Client: The target is an HTH marR-type domain-containing protein from Streptomycetaceae.

Target sequence: MEEKLSNAPALVEGAVALPVIDRLLHVSRQAELRFGRTCSRFGLQAWEFDVLTTLRTQSPLHEMCPGTIADRLLVSNSTMTNRVNRLEKAGLVERRLSPENRRIVIVRLTDKGREVVDQVIAARKQTEREVLGRGLSEEESSQLSALLGKLDTALVSHDS

Starting minibinder: MSEREKRFEEMLKLIEKYLKNGRDFLILIYEFIGKENMTDEEYEKVYKKIEELIEKYKNSKYYDKLLGKRYEFKNYYKPWRKEQKEKEENQ

A model of the two together, with the target as the first chain:
Amino acid sequence: MEEKLSNAPALVEGAVALPVIDRLLHVSRQAELRFGRTCSRFGLQAWEFDVLTTLRTQSPLHEMCPGTIADRLLVSNSTMTNRVNRLEKAGLVERRLSPENRRIVIVRLTDKGREVVDQVIAARKQTEREVLGRGLSEEESSQLSALLGKLDTALVSHDS
Amino acid sequence: MSEREKRFEEMLKLIEKYLKNGRDFLILIYEFIGKENMTDEEYEKVYKKIEELIEKYKNSKYYDKLLGKRYEFKNYYKPWRKEQKEKEENQ
């Protein structure tokens, strides 16, 4: 046992070679720290940017049901209700009922919300280049995106 | 069955799983469209699947979410895809 530990160069090399999941978590945390600094330059918390950018970039009318926002951001419906309330108080989003069905609540960006999020999106493009573009080619980024999507789907598909 | 039909049927099978695991199943449709256009027949099958889930879960916590998903699928995905295709043709 002690002699095996005394040969630590090979064990240390094996310990330094992080498995895929540990690397994913570490890279994700680094990206979050960088995006958080970008958001704070505009007086936004990361969760505010996440909600606003979801509305801005994933709906042609910049509007979405709160349940869809919650699902995309992997937060509970109660958390999203609270977040929408706070964003509405800040004048960044507004609520309306669907004209087709009053049970359906629609959340949309206000003009103020759109202006704020567009400023942060523009600043974020530089941050995204720092996270991806210095280390990966376009082809490598595309391959990584495909692999992450495959893993994401597999995590849902294997729930019973 | 063709490879496309197999991929589409696999997507349909995942919709209910995404719903029950608190995941946005409309993203599956976005990813399918992002690589290949959805035919009118495929669109109607997805719409019908959502309506089947609405009936199946009508007395559950999923009901309101499913109504919202149907509204979004009906009103947002076709216009979004048309806009993306126009951008591609102009490049």

Consultant: All structures and outcomes here come from computational predictions of the binding interface, not from measurements.

Client: The first round is G22N/E72D. The binder's loop residue Gly22 grazes target Asp71, and its Glu72, in helix 4, hydrogen-bonds to target Thr68 and the Cys65 backbone. What does this do to the strength of the complex?

Consultant: It is predicted to strengthen it greatly, and this becomes the working design. Asn22 still only grazes target Asp71. Asp72 keeps those hydrogen bonds and now touches target Met64, while binder Tyr71 takes over from Tyr76 in bonding to target Glu63. The shorter acid may seat the helix better, though neither edit is tested alone.

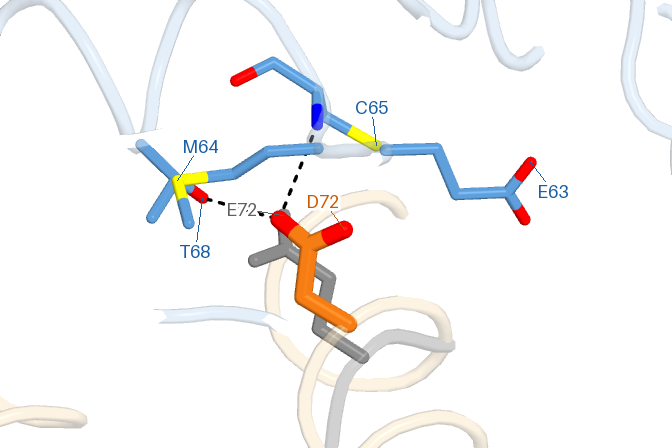
E72D beside target Glu63, Met64, Cys65 and Thr68, with the old side chain gray, the new one orange and target residues blue. These views use one predicted model apiece and draw its polar contacts as dashes; only those that persist from model to model count as bonds in the text.

Client: Say what N21D/L26F does to the interaction. Binder Asn21, in helix 1, rests against target Val156; Leu26, in helix 2, skims target Thr68 and Arg72.

Consultant: It loosens the predicted interaction. Asp21 stays against Val156 and Phe26 meets Thr68, but binder Lys17 loses its hold on target Val156 and Ser157. An acid near target Asp159 may be unwelcome.

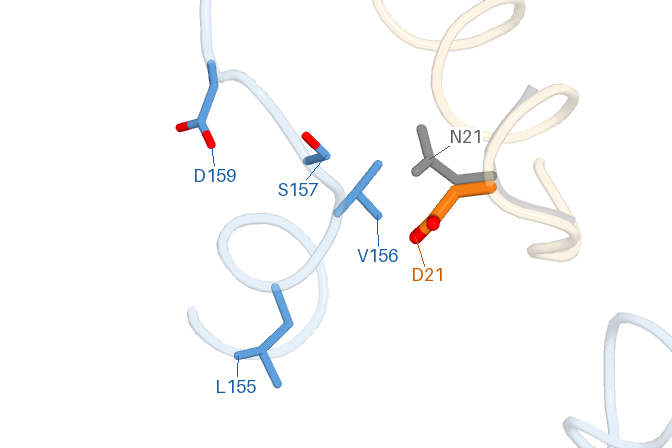
N21D with target Leu155, Val156, Ser157 and Asp159.

Client: In binder helix 4, Leu67 lies against target Arg103 and Ile104, and Lys74 forms a salt bridge with target Glu100. Where does L67Y/K74V stand relative to the working design?

Consultant: About level in predicted binding, so the working design stays. Tyr67 only brushes target Asn101 and Ile104, and Val74 has no lasting contact. The original contacts seem dispensable, perhaps because exposed salt bridges often contribute little.

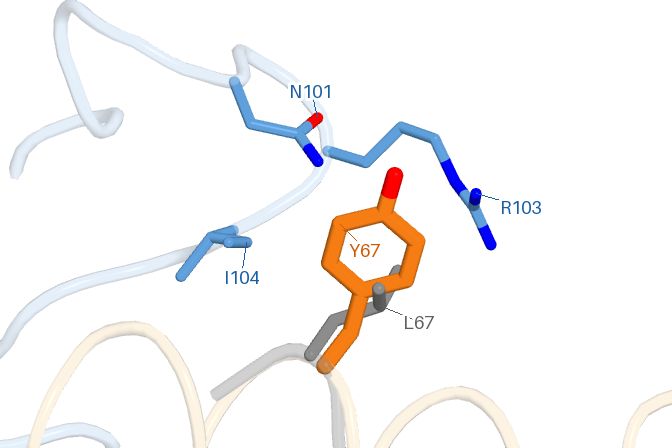
L67Y with target Asn101, Arg103 and Ile104.

Client: Indicate whether I27V/Y76W raises, lowers or preserves binding. Binder Ile27, in helix 2, leans on target Arg72, and Tyr76, in helix 4, on target Gln58 and Pro60.

Consultant: It lowers predicted binding. Val27 hardly reaches Arg72, and Trp76 touches target Ser59 and Pro60, leaving Gln58. Either the shorter branch or the larger ring could spoil the fit.

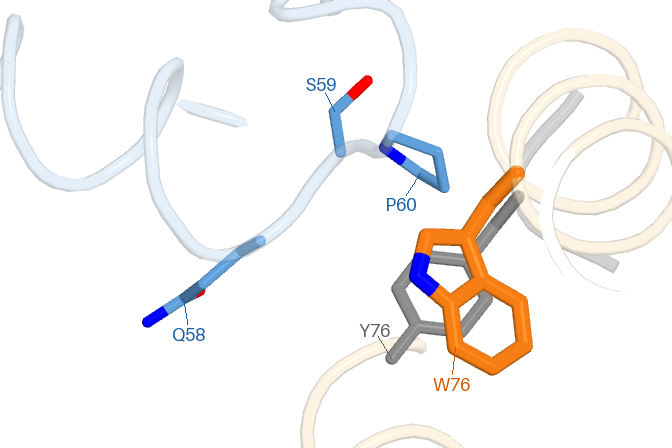
Y76W with target Gln58, Ser59 and Pro60.

Client: Binder Tyr18, in helix 1, touches target Val156 and hydrogen-bonds to Thr153; Tyr63, in helix 4, lies against target Arg103. What does Y18R/Y63W do to the complex?

Consultant: It weakens it sharply in the prediction. The binder cannot be placed reliably, so its new contacts are unknown. Arginine may be a poor substitute for a ring beside valine, or tryptophan may be too bulky.

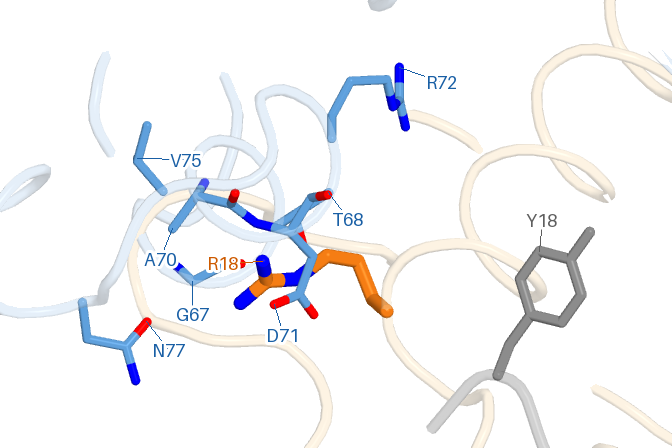
Y18R overlaid on the earlier design's pose, with target Gly67, Thr68, Asp71 and Arg72 among the residues drawn.

Client: Say what D24S/Y71A does. The binder's loop residue Asp24 pairs with target Arg72. Binder Tyr71 bonds to target Glu63 and nestles among Ser98, Glu100, Ile104 and Ile106.

Consultant: The predicted interaction is far looser, with no trustworthy arrangement of the complex. Serine lacks the charge for a salt bridge, and alanine lacks both ring and hydroxyl. Either loss could remove an anchor.

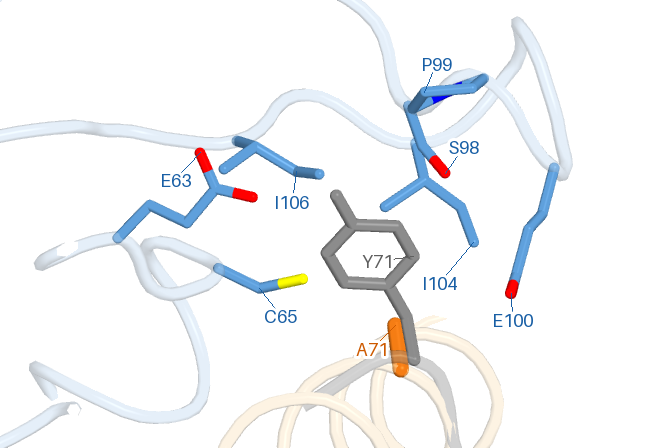
Y71A with target Glu63, Ser98, Glu100, Ile104 and Ile106.

Client: Where does L19T/N21K stand? In binder helix 1, Leu19 has no persistent target contact, and Asn21 touches target Val156.

Consultant: Ahead in predicted binding, and both edits join the working design. Thr19 stays off the target. Lys21 keeps the Val156 contact and reaches target Asp159, forming a salt bridge and a backbone hydrogen bond. That charge match is the likely reason, consistent with the setback involving Asp21, though Thr19 may contribute.

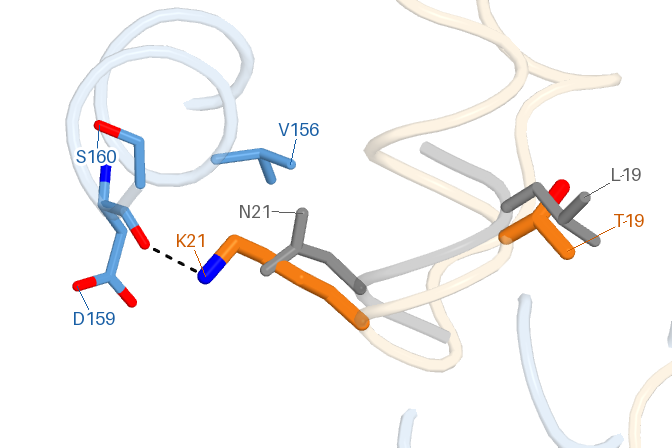
N21K and L19T with target Val156, Asp159 and Ser160.

Client: Does L28H/Y76T raise, lower or preserve binding? Binder Leu28, in helix 2, just reaches target Thr153, and Tyr76 covers target Gln58 and Pro60.

Consultant: It lowers the computed binding. His28 makes only glancing contact with target Asp152 and Thr153, and Thr76 retains just Pro60. Threonine probably covers too little of that patch.

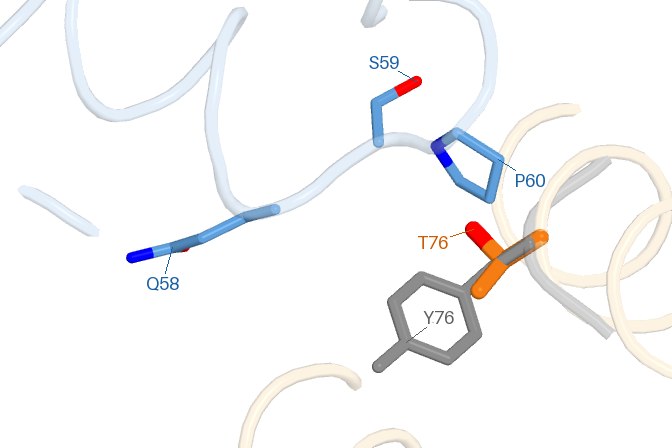
Y76T with target Gln58, Ser59 and Pro60.

Client: Binder Lys17, in helix 1, lies along target Val156 and Ser157 and bonds to the Ser157 backbone; Tyr76 sits against target Gln58 and Pro60. What does K17V/Y76H do to the complex?

Consultant: It is expected to weaken it. His76 touches target Gln58 through Pro60 and bonds to the Gln58 backbone, but Val17 scarcely reaches its partners. Losing lysine's length and hydrogen bond may outweigh anything histidine adds.

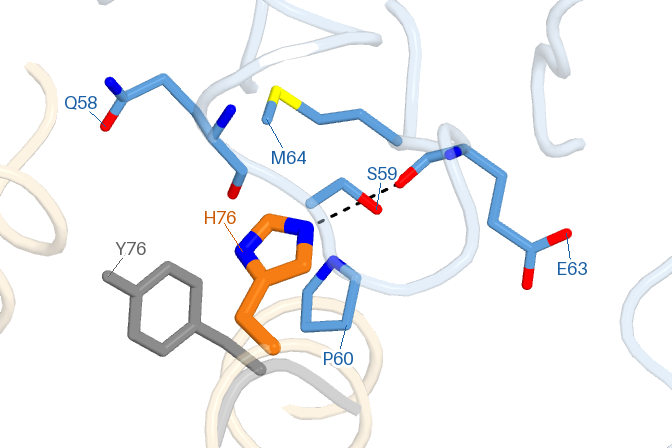
Y76H with target Gln58, Ser59, Pro60, Glu63 and Met64.

Client: Say what N75T/Y76H does. In binder helix 4, Asn75 touches target Leu61, next to Tyr76 on target Gln58 and Pro60.

Consultant: It loosens the modelled interaction. Thr75 loses Leu61, and His76 now only bonds to the target Ser59 backbone. This target loop seems to favor broad contact over an isolated hydrogen bond.

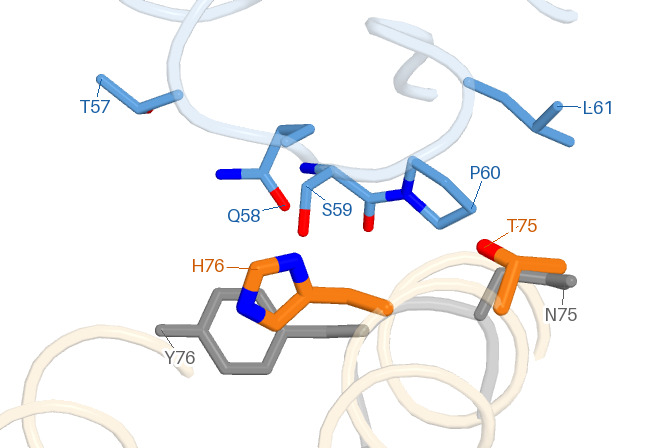
Y76H and N75T with target Thr57 through Leu61.

Client: Where does K17Y/Y63E stand? Binder Lys17 holds target Val156 and Ser157, and Tyr63 rests against target Arg103.

Consultant: Far behind in predicted binding. Glu63 forms a salt bridge with Arg103, but Tyr17 leaves its site and merely grazes target Asp159, and binder Tyr76 loses target Gln58. The new charge pair apparently cannot make up for the lost contacts.

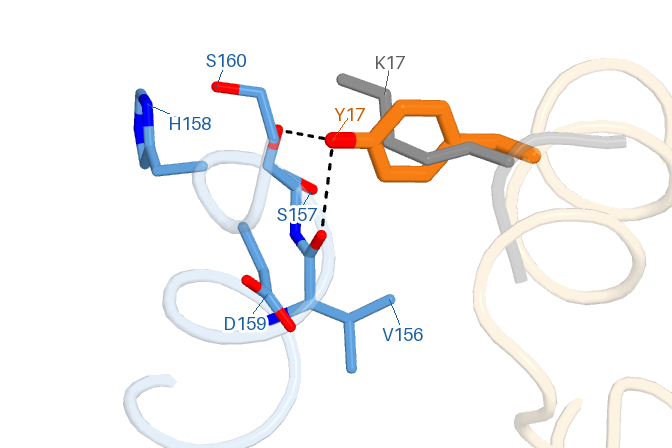
K17Y with target Val156 through Ser160.

Client: Binder Lys65 and Lys69, in helix 4, both form salt bridges with target Asp71. Does K65R/K69N raise, lower or preserve binding?

Consultant: It lowers predicted binding substantially. Arg65 keeps its bridge, touches target Gly67 and bonds to target Asn77. Asn69 exchanges its bridge for a hydrogen bond to target Thr68. The lost positive charge may matter, or arginine may fit less well.

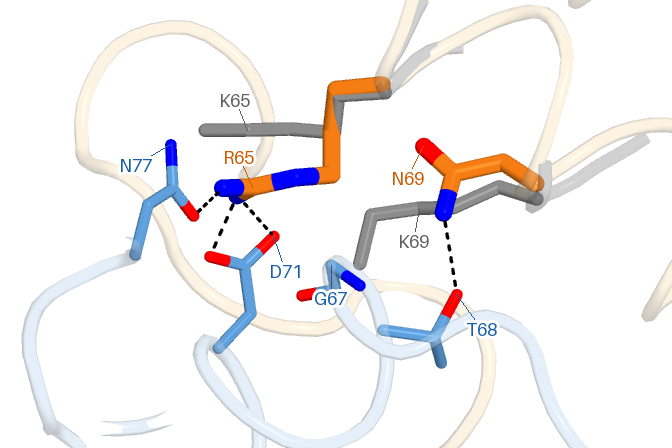
K65R and K69N with target Gly67, Thr68, Asp71 and Asn77.

Client: What does K65D/Y71W do to the complex? Binder Lys65 pairs with target Asp71, while binder Tyr71 bonds to target Glu63 and touches Ser98, Glu100 and Ile106.

Consultant: The predicted complex is much weaker. Asp65 puts a negative charge beside target Asp71, probably turning attraction into repulsion. Trp71 touches target Cys65, Ile104 and Ile106 but loses the Glu63 bond, which may add to the cost.

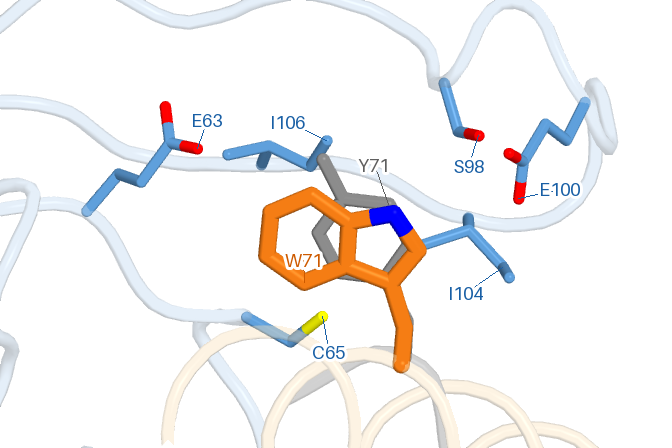
Y71W with target Glu63, Cys65, Ser98, Glu100, Ile104 and Ile106.

Client: Say what K17L/Y30R does. Binder Lys17 touches target Val156 and bonds to the Ser157 backbone; Tyr30, in helix 2, skims target Gln58 and Arg72.

Consultant: It is predicted to loosen the interaction. Leu17 keeps the surface contact but cannot form the side-chain hydrogen bond. Arg30 bonds to target Gln58 and the Thr57 backbone, yet brings positive charge close to target Arg72. Either drawback could be responsible.

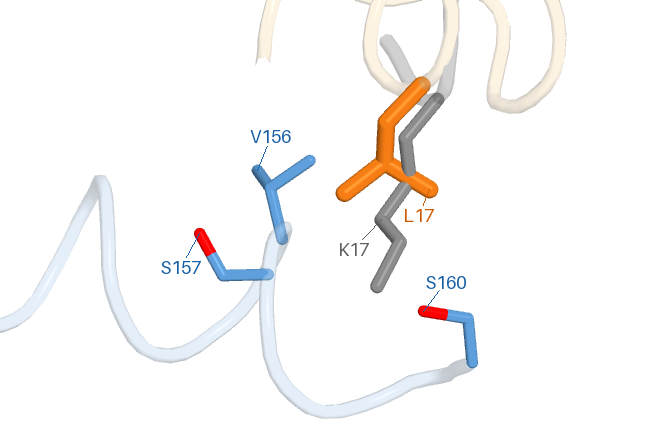
K17L with target Val156, Ser157 and Ser160.

Client: Binder Tyr18 touches target Val156, and binder Asp72 sits against target Met64, bonding to Thr68 and the Cys65 backbone. Where does Y18W/D72E stand?

Consultant: Far behind in the prediction, with no dependable placement of the binder. Restoring glutamate may undo the first round's gain, but the starting design docks with Glu72, so the bulkier Trp18 is also suspect.

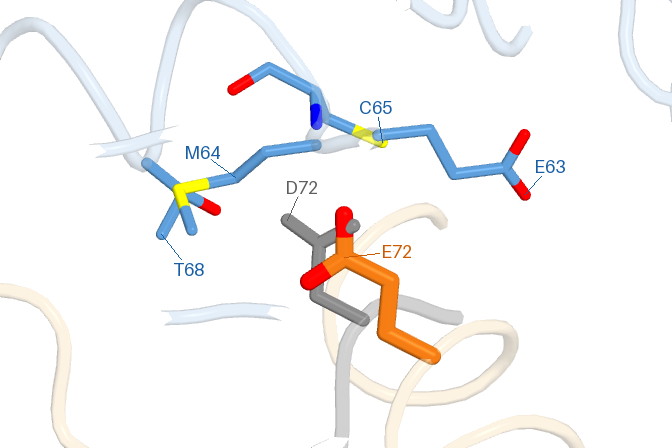
D72E overlaid on the earlier design's pose, with target Glu63, Met64, Cys65 and Thr68.

Client: Does K69V/D72K raise, lower or preserve binding? Binder Lys69 pairs with target Asp71, and binder Asp72 bonds to target Cys65 and Thr68.

Consultant: Predicted binding falls steeply, and the pose is too uncertain to read. Valine cannot form a salt bridge, and lysine cannot accept hydrogen bonds as aspartate does, so both edits probably disrupt this polar patch.

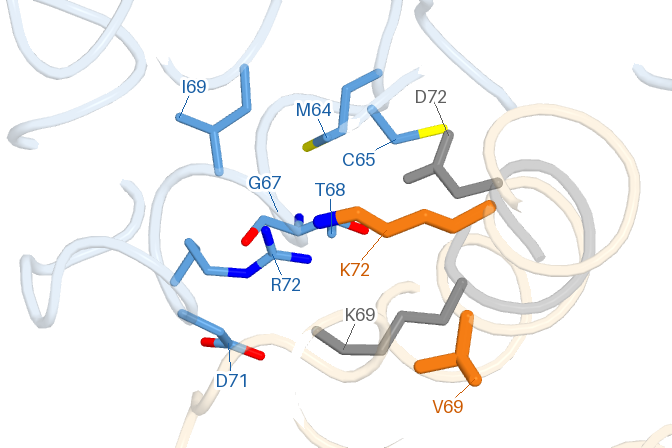
D72K and K69V overlaid on the earlier design's pose, with target Cys65, Thr68 and Asp71 among the residues drawn.

Client: The binder's loop residue Arg23 touches target Leu74 and Val156 and pairs with Asp152; binder Lys69 pairs with target Asp71. What does R23Y/K69R do to the complex?

Consultant: It greatly weakens the modelled complex. Tyr23 retains only Val156. Arg69 keeps its bridge and bonds to target Thr68, though binder Lys65 sits less closely against Asp71. Losing Arg23's charge and reach seems the likelier cause.

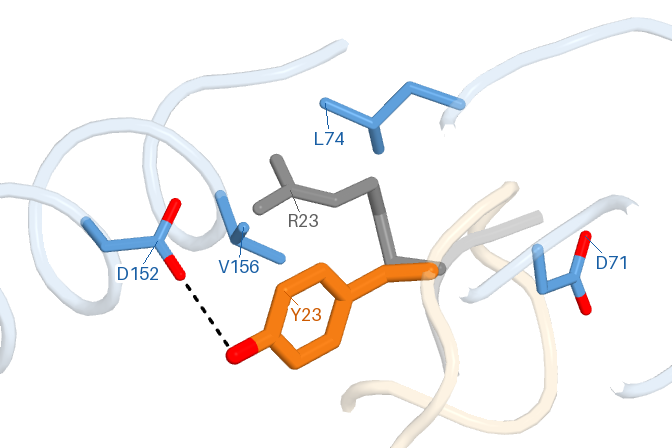
R23Y with target Asp71, Leu74, Asp152 and Val156.

Client: Say what I27V/L28H does. Binder Ile27 leans on target Arg72, and Leu28 grazes target Thr153.

Consultant: It loosens the predicted interaction. Val27 and His28 keep essentially the same contacts, so these don't explain the result. Smaller or more polar side chains might support helix 2 less well.

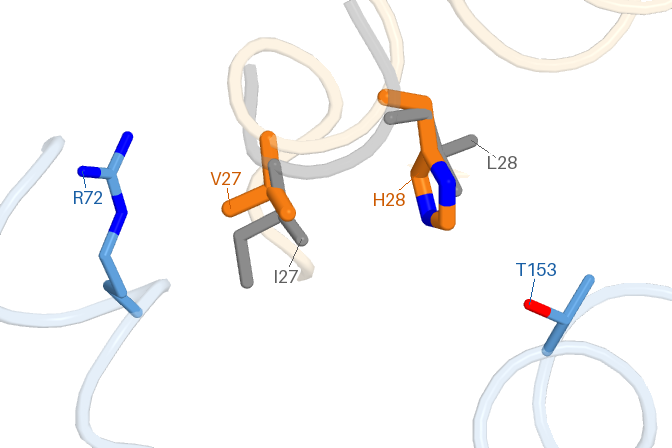
I27V and L28H with target Arg72 and Thr153.

Client: Which design is best overall?

Consultant: The one carrying L19T/N21K/G22N/E72D. It has a confidently modelled interface and is predicted to bind far better than the start.

Final sequence: MSEREKRFEEMLKLIEKYTKKNRDFLILIYEFIGKENMTDEEYEKVYKKIEELIEKYKNSKYYDKLLGKRYDFKNYYKPWRKEQKEKEENQ

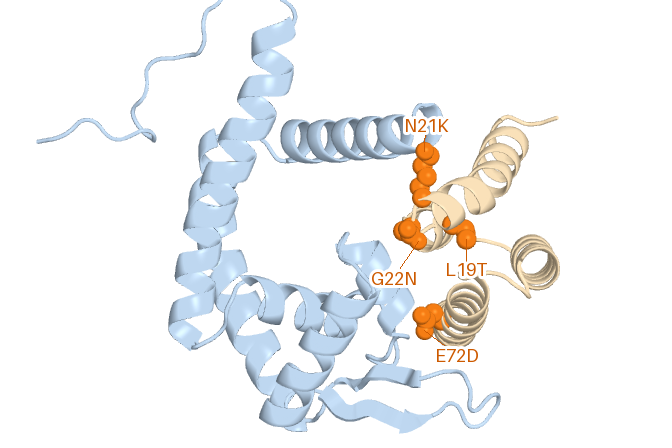
The final complex, with the target pale blue, the binder pale orange and side chains that differ from the start as orange spheres.

Client: What does this target want from a binder?

Consultant: Because the edits come in pairs, single-position preferences are inferences. In binder helix 4, the predictions favor a short acid at 72 for target Cys65 and Thr68, and lysines at 65 and 69 for target Asp71. They favor tyrosine at 71, joining target Glu63 to the Ile106 patch, and tyrosines at 63 and 76 against target Arg103 and Pro60. Binder positions 67 and 74 look more tolerant.

Near the target's C-terminus, they favor long, positive binder side chains: Lys17 for target Ser157, Lys21 for Asp159 and Arg23 for Asp152, with binder Tyr18 against target Val156. Binder Asp24 and Ile27 suit target Arg72.

They disfavor acids facing target Asp71 or Asp159, positive charge near target Arg72, and replacing the interface tyrosines, even with tryptophan. A new hydrogen bond or salt bridge is no assurance of better predicted binding when existing contacts are given up.